The target is a DUF2384 domain-containing protein from Pseudomonadota.

Target sequence: MPDSEHARAKETLLSKLGQMIEDGCGVRDDSELAGWLDTWLAEPLPELNGATPAQLLLAEGGQQQVEGLLERMRGGLPG

Starting binder: SREELKKRHKRYIKELVKEIIALAKDASKEEREEVYKELEEIVKEIEKYLDKVGEEPNLKDALKLLRANFRLEMLKIVMIRRKKQ

The two are predicted to dock like this:
Amino acid sequence: MPDSEHARAKETLLSKLGQMIEDGCGVRDDSELAGWLDTWLAEPLPELNGATPAQLLLAEGGQQQVEGLLERMRGGLPG
Amino acid sequence: SREELKKRHKRYIKELVKEIIALAKDASKEEREEVYKELEEIVKEIEKYLDKVGEEPNLKDALKLLRANFRLEMLKIVMIRRKKQ
Repeated sequence: MPDSEHARAKETLLSKLGQMIEDGCGVRDDSELAGWLDTWLAEPLPELNGATPAQLLLAEGGQQQVEGLLERMRGGLPG
Repeated sequence: SREELKKRHKRYIKELVKEIIALAKDASKEEREEVYKELEEIVKEIEKYLDKVGEEPNLKDALKLLRANFRLEMLKIVMIRRKKQ
């Protein structure tokens, strides 16, 4: 089912985001992360020519590409 | 330590800003001015939320910091694409 694959992909992204925040900022609070992630996934990005990360997730190999985009949020933070 | 974390992140900002400025060298005066203005805004956001998170860690400021980091990385990608046109 597409919903279960989507849910699994979101769980992976959420775990990565949560770990990134804990490692870099010293805070762990999962209460708002899922909503924030949903908001970011729905944003059209110029680097994707106006497509969203959510749309990219539907493509083959798209999860790894979205993980790479999310990793850029780390910037100069450790991890 | 917080000071080491800030030093590391400021170094990352300086290197990435340097790369973006280099990518903008061949751009028109108008494009360079737009890039410099956006860089200034992004760097201000990163420094603001890096300081806030360092003083009092919290999810809201952390997410704003991550988003500002992302914005800087995306600016580099946009500049690479403009140069390839």

All structures and binding changes here are computed predictions, and none has been checked by measurement.

The first design gives the binder threonine in place of Tyr12 and glutamate in place of Phe70, and predicted affinity is much lower. Phe70 sits against the target's Trp40, Leu45, Leu69 and Met73. Glutamate keeps only Met73 and brings a negative charge near the target's Glu47, a likely repulsion. Threonine hardly reaches the target's Gly75 and Gly76, which tyrosine covers.

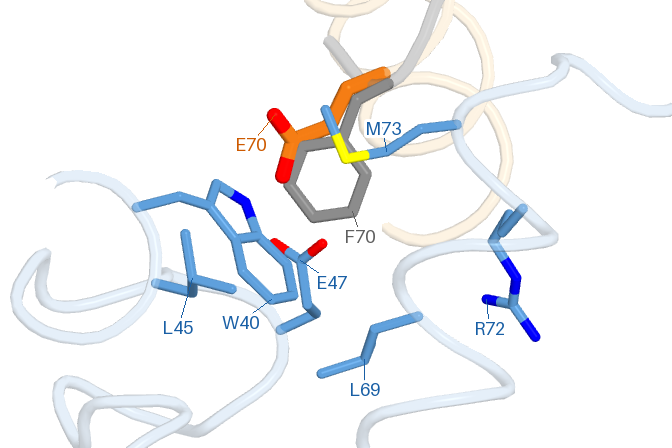
Glutamate in place of Phe70 near the target's Trp40, Glu47 and Met73, with the old side chain gray, the new one orange and target residues blue. Dashes in these pictures mark polar contacts in a single prediction; the text follows the consensus of the predictions, so the two can differ.

Back on the starting template, tryptophan in place of Ala62 and glutamine in place of Glu73 are predicted to be very damaging. The complex cannot be modelled reliably, so explanations are tentative. Tryptophan may be too large where alanine meets the target's Cys25, and glutamine cannot form Glu73's salt bridge to the target's Arg72.

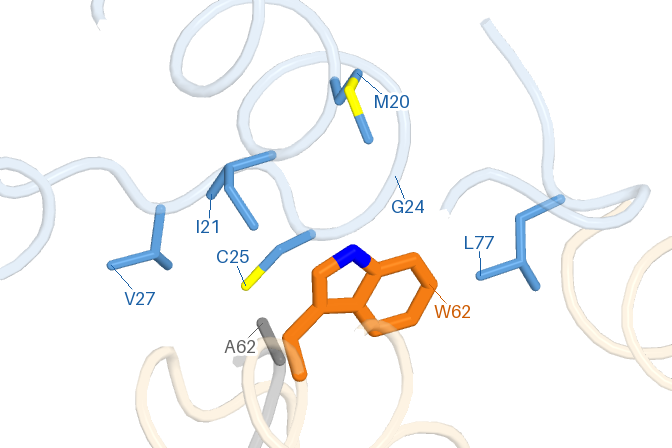
Tryptophan in place of Ala62, with the target's Ile21, Gly24 and Cys25.

Tyrosine in place of Leu65 and methionine in place of Leu66 are predicted to weaken binding greatly. Both keep their target partners: Leu77 for tyrosine, and Met20, Ile21 and Met73 for methionine. The binder's Asn69 loses its hydrogen bond to the backbone of target Arg74, but the contacts otherwise explain little.

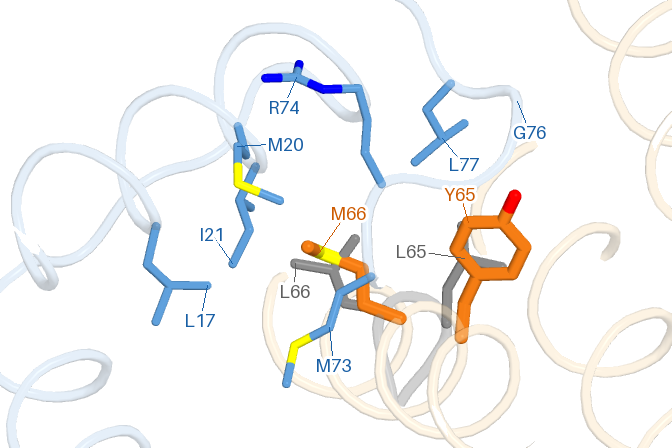
Tyrosine and methionine in place of Leu65 and Leu66, near the target's Met20, Ile21, Met73 and Leu77.

With histidine in place of Leu59 and proline in place of Ala62, predicted affinity is far lower, and no dependable binding mode emerges. Histidine is a more polar partner for the target's Ile21 and Leu33, while proline lacks a backbone NH and could distort the binder's third helix, which carries most of the interface.

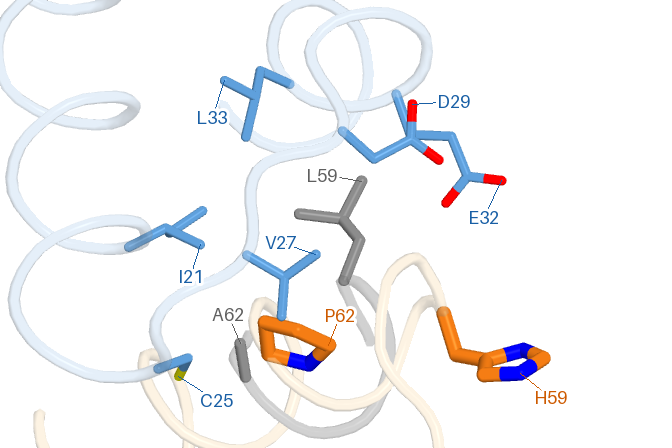
Histidine and proline in place of Leu59 and Ala62, with the target's Ile21, Cys25 and Leu33.

Alanine in place of His9 and glutamine in place of Arg67 are predicted to be strongly damaging. His9, in the first helix, hydrogen-bonds to the backbone of target Gly76 and Leu77, which alanine's methyl group cannot do. Glutamine gives up Arg67's salt bridge to the target's Glu43 and only grazes Trp36. Either loss could matter.

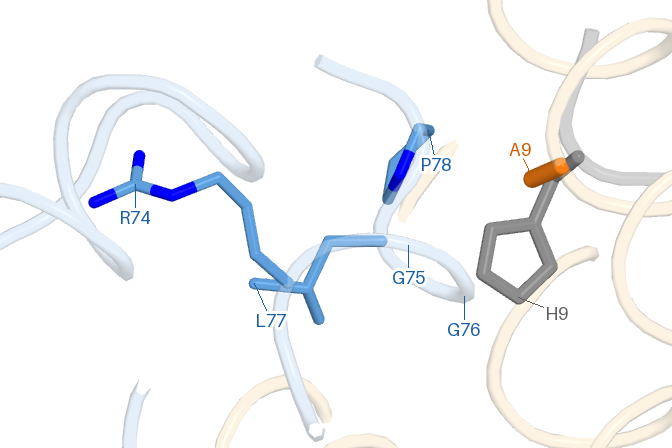
Alanine in place of His9, beside the target's Gly75, Gly76 and Leu77.

The next design has methionine in place of Leu59 and histidine in place of Leu65, and is predicted to bind much more weakly. Its placement on the target is uncertain. Histidine may suit the target's nonpolar Leu77 poorly, and flexible methionine may settle less well against the target's Ile21.

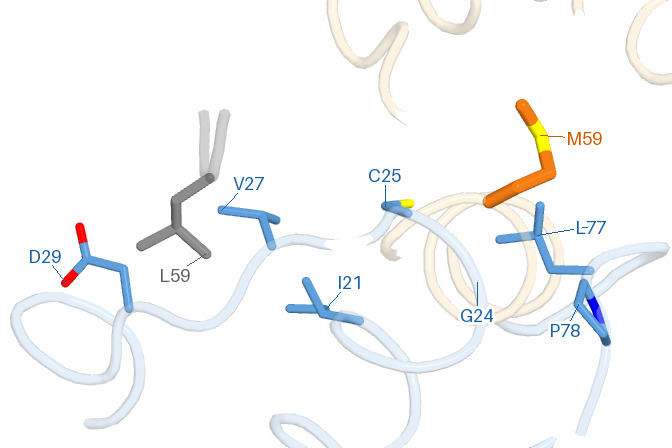
Methionine in place of Leu59 near the target's Ile21 and Asp29, with the variant overlaid on the template's pose.

Leucine in place of both Val53 and Ala62 lowers predicted affinity. Both original residues touch the target's Cys25. Leu53 has no lasting contact, while Leu62 extends to the target's Ile21 and Gly24. The binder's Leu66 meanwhile loses target Met20 and Ile21, suggesting that the added bulk holds the helix away.

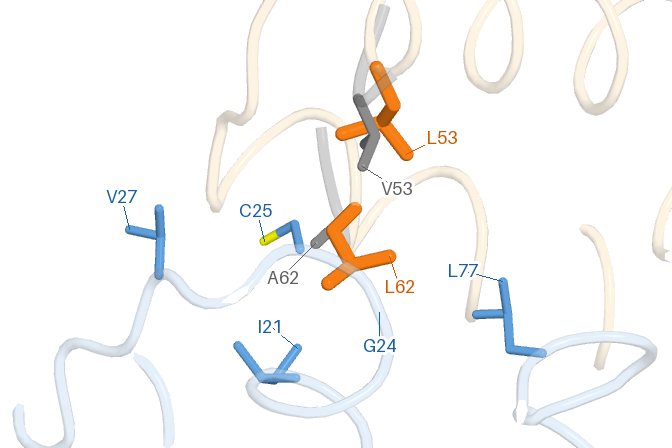
Leucine in place of Val53 and Ala62, with the target's Ile21, Gly24 and Cys25.

Tyrosine in place of Phe70 and arginine in place of Val78 are predicted to strengthen binding. Tyrosine keeps an aromatic ring on the target's Leu69 and Met73, trading Trp40 and Leu45 for contact with Arg72 and a hydrogen bond to Glu47. Arg78 finds no consistent partner, though its charge may suit this acidic neighborhood. Neither edit can be credited alone, and both go into the new template.

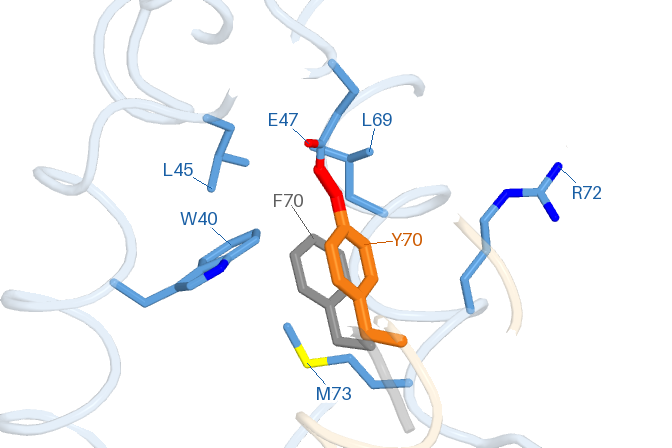
Tyrosine in place of Phe70, among the target's Trp40, Glu47, Leu69 and Met73.

Valine in place of Leu5 and alanine in place of Leu63 are predicted to be damaging. Valine still touches the target's Pro78. Alanine keeps the target's Trp36 but no longer reaches Ile21 or Leu33, and the binder's Leu59 and Leu66 also lose Ile21. The hydrophobic patch is probably left underfilled.

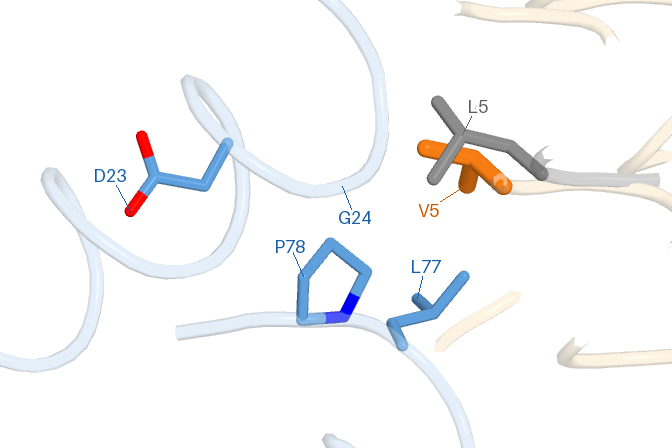
Valine in place of Leu5, near the target's Leu77 and Pro78.

Predicted affinity falls sharply with tryptophan in place of Leu5 and tyrosine in place of Met74. Tryptophan moves from the target's Pro78 to Gly24 and Leu77, and tyrosine exchanges the target's Arg72 for Pro46. The large rings may disturb their neighbors, since the binder's Leu65 contact, Glu73 salt bridge and Asn69 bond to target Arg74 all disappear.

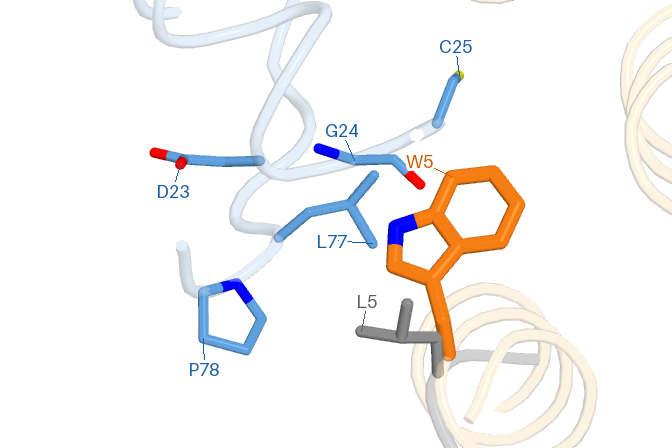
Tryptophan in place of Leu5, with the target's Gly24, Leu77 and Pro78.

Serine in place of both Pro57 and Glu73 is predicted to weaken binding. Loop position 57 only brushes the target either way. Ser73 still touches the target's Arg72 but cannot form a salt bridge, which is the more visible cost.

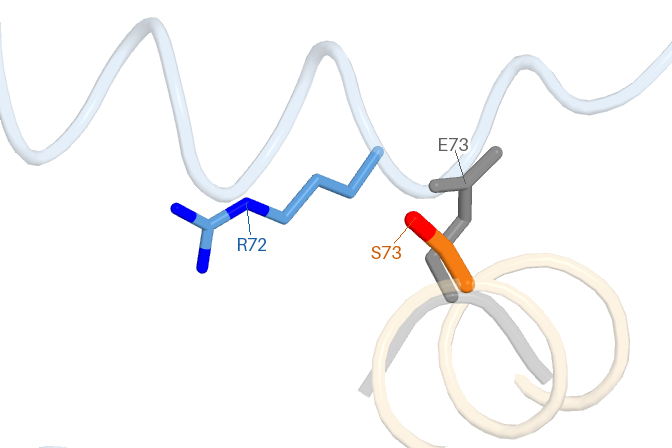
Serine in place of Glu73, next to the target's Arg72.

Aspartate in place of both Val53 and Leu63 is predicted to be severely damaging, with no trustworthy model of the complex. The template has nonpolar contacts here, with the target's Cys25, Ile21, Leu33 and Trp36. Burying carboxylates against them would probably cost water contacts with little in return.

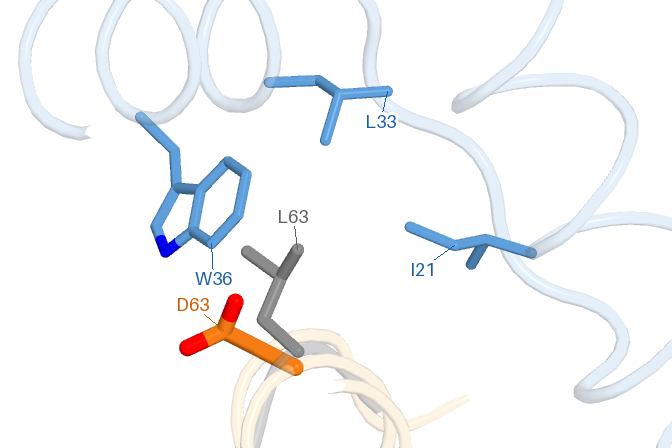
Aspartate in place of Leu63 by the target's Ile21, Leu33 and Trp36, with the variant superimposed on the template's pose.

Phenylalanine in place of Tyr70 and glutamine in place of Arg81 are predicted to be advantageous. The restored phenylalanine gives up the hydrogen bond to target Glu47 and regains Trp40 and Leu45. Gln81 rests against that Glu47 and hydrogen-bonds to its backbone, where Arg81 has no stable contact in the template. This design becomes the template, with Arg78 retained and now forming a salt bridge to the same glutamate. The tyrosine is evidently not essential to a predicted gain.

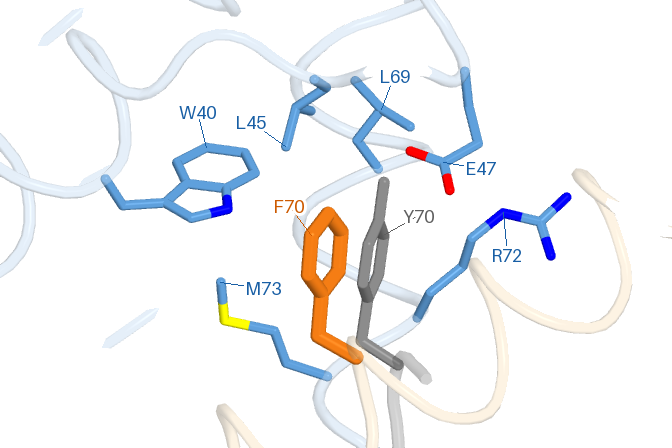
Phenylalanine in place of Tyr70, among the target's Trp40, Leu45, Leu69 and Met73.

With threonine in place of Pro57 and valine in place of Leu65, predicted affinity is much lower. Threonine picks up the target's Val27, but the binder's Leu59 loses it. Valine, shorter and less suited to a helix, drops the contact with target Leu77, and the binder's Asn69 loses its bond to target Arg74.

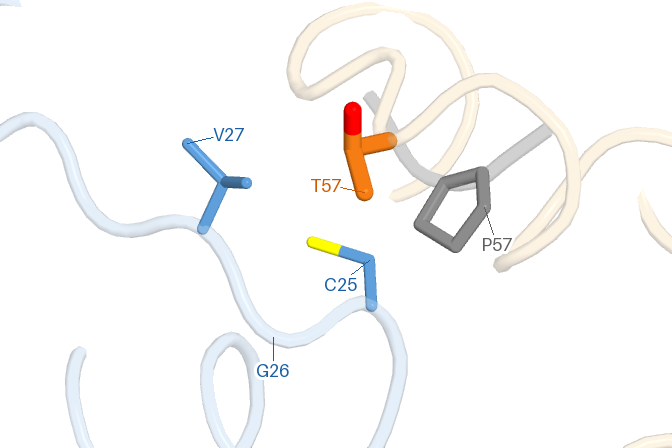
Threonine in place of Pro57, near the target's Cys25, Gly26 and Val27.

Lysine in place of Arg67 and glutamate in place of Gln81 are predicted to weaken binding. Lysine preserves the salt bridge to the target's Glu43 and adds contact with Trp36. Glu81 lets go of the target's Glu47, plausibly through charge repulsion, making it the likelier cause.

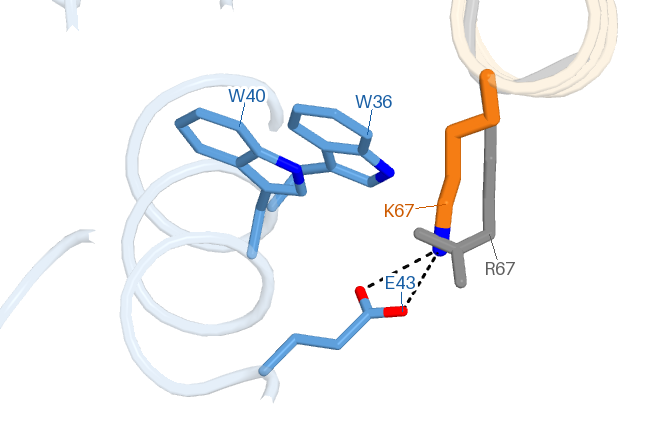
Lysine in place of Arg67, with the target's Trp36, Trp40 and Glu43.

Tryptophan in place of Leu5 and leucine in place of Tyr12 are predicted to be highly damaging. Tryptophan keeps the target's Pro78 and again reaches Leu77, which the binder's His9 and Leu65 lose, perhaps through crowding. Leucine scarcely meets the target's Gly75 and Gly76, whose exposed backbone seems to suit a flat ring.

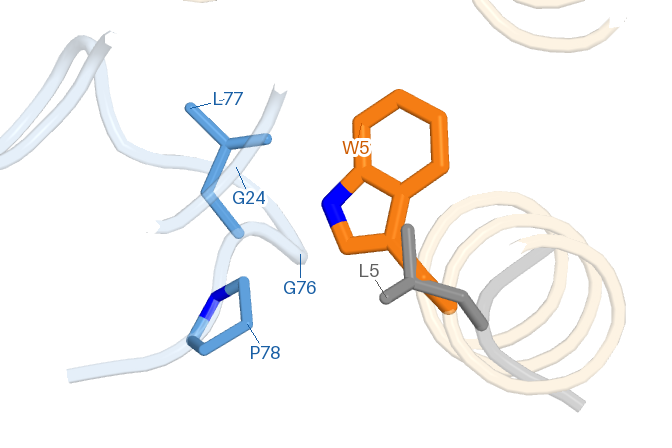
Tryptophan in place of Leu5, beside the target's Gly76, Leu77 and Pro78.

Arginine in place of Met74 and glutamate in place of Arg78 reduce predicted affinity greatly. Arg74 trades the target's nonpolar Leu69 for Pro46 and forms no salt bridge to Glu47, while Glu78 forfeits the existing one. The binder's Gln81 also leaves target Glu47 and its Glu73 salt bridge breaks, so this end of the interface appears to loosen.

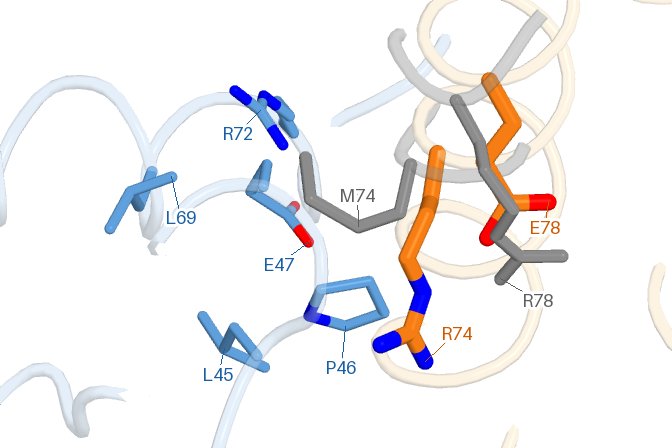
Arginine and glutamate in place of Met74 and Arg78, with the target's Pro46, Glu47 and Leu69.

Glycine in place of Ala62 and histidine in place of Leu66 are predicted to weaken binding substantially. The binder shifts on the target. Glycine, a poor helix former, retains only a faint contact with target Cys25. Histidine still meets the target's Met20, Ile21 and Met73, but its polar ring probably suits them less well.

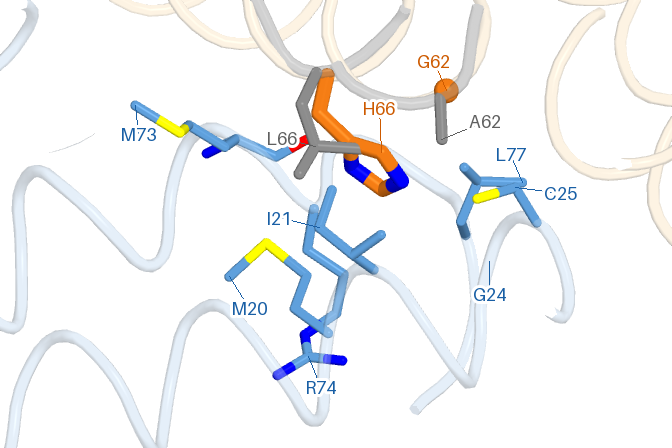
Glycine and histidine in place of Ala62 and Leu66, near the target's Met20, Ile21, Cys25 and Met73.

With phenylalanine in place of Tyr12 and asparagine in place of Leu59, predicted affinity is lower. Phenylalanine still covers the target's Gly75 and Gly76. Asparagine hydrogen-bonds to the backbone of target Asp29 and Ser31, which apparently does not repay leucine's lost packing against Ile21, Val27 and Leu33.

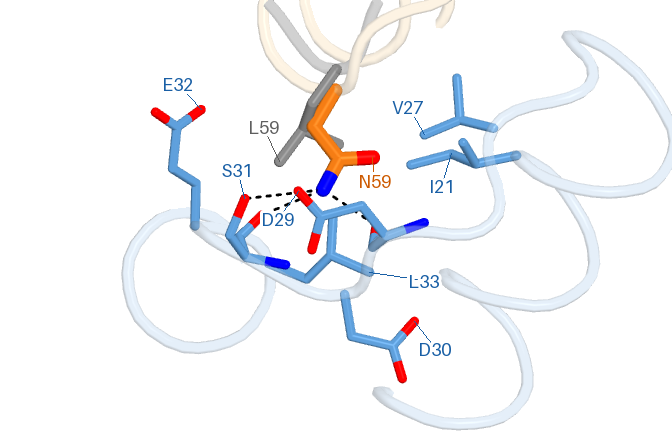
Asparagine in place of Leu59, with the target's Ile21, Asp29, Ser31 and Leu33.

The best design overall differs from the start by arginine in place of Val78 and glutamine in place of Arg81. Its interface is modelled with confidence, and its predicted affinity is far higher than the starting binder's.

Final binder: SREELKKRHKRYIKELVKEIIALAKDASKEEREEVYKELEEIVKEIEKYLDKVGEEPNLKDALKLLRANFRLEMLKIRMIQRKKQ

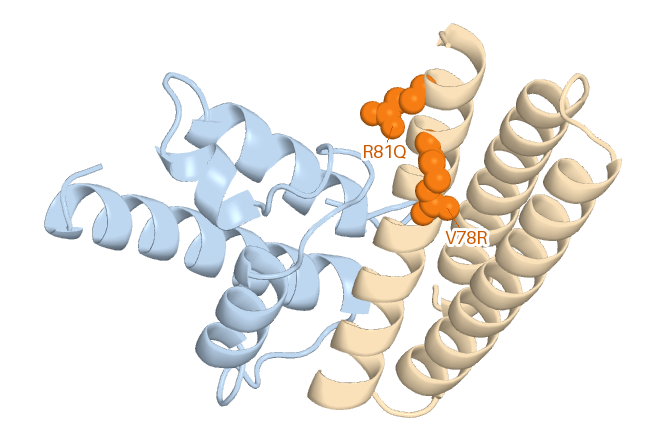
The final complex, with the target pale blue, the binder pale orange and the side chains that differ from the start as orange spheres.

Because the edits come in pairs, preferences at single positions are inferences. The predictions favor a nonpolar face on the binder's third helix: leucines at 59, 63 and 66 around the target's Ile21, Leu65 on target Leu77, and Phe70 and Met74 on target Leu69. Tyrosine also appears workable at 70. Near the target's Cys25, they favor keeping Val53 and the small Ala62. Along the target's C-terminal tail, they favor the binder's Leu5, an aromatic ring at 12, His9 and the backbone hydrogen bonds from Asn69.

Around that face, the predictions favor matched charges: a positive residue at 67 for the target's Glu43, glutamate at 73 for its Arg72, and Arg78 with neutral Gln81 for its Glu47. They argue against acidic residues near that Glu47, polar or shortened side chains on the hydrophobic patch, large rings at binder positions 5 and 74, and bulk, proline or glycine at 62.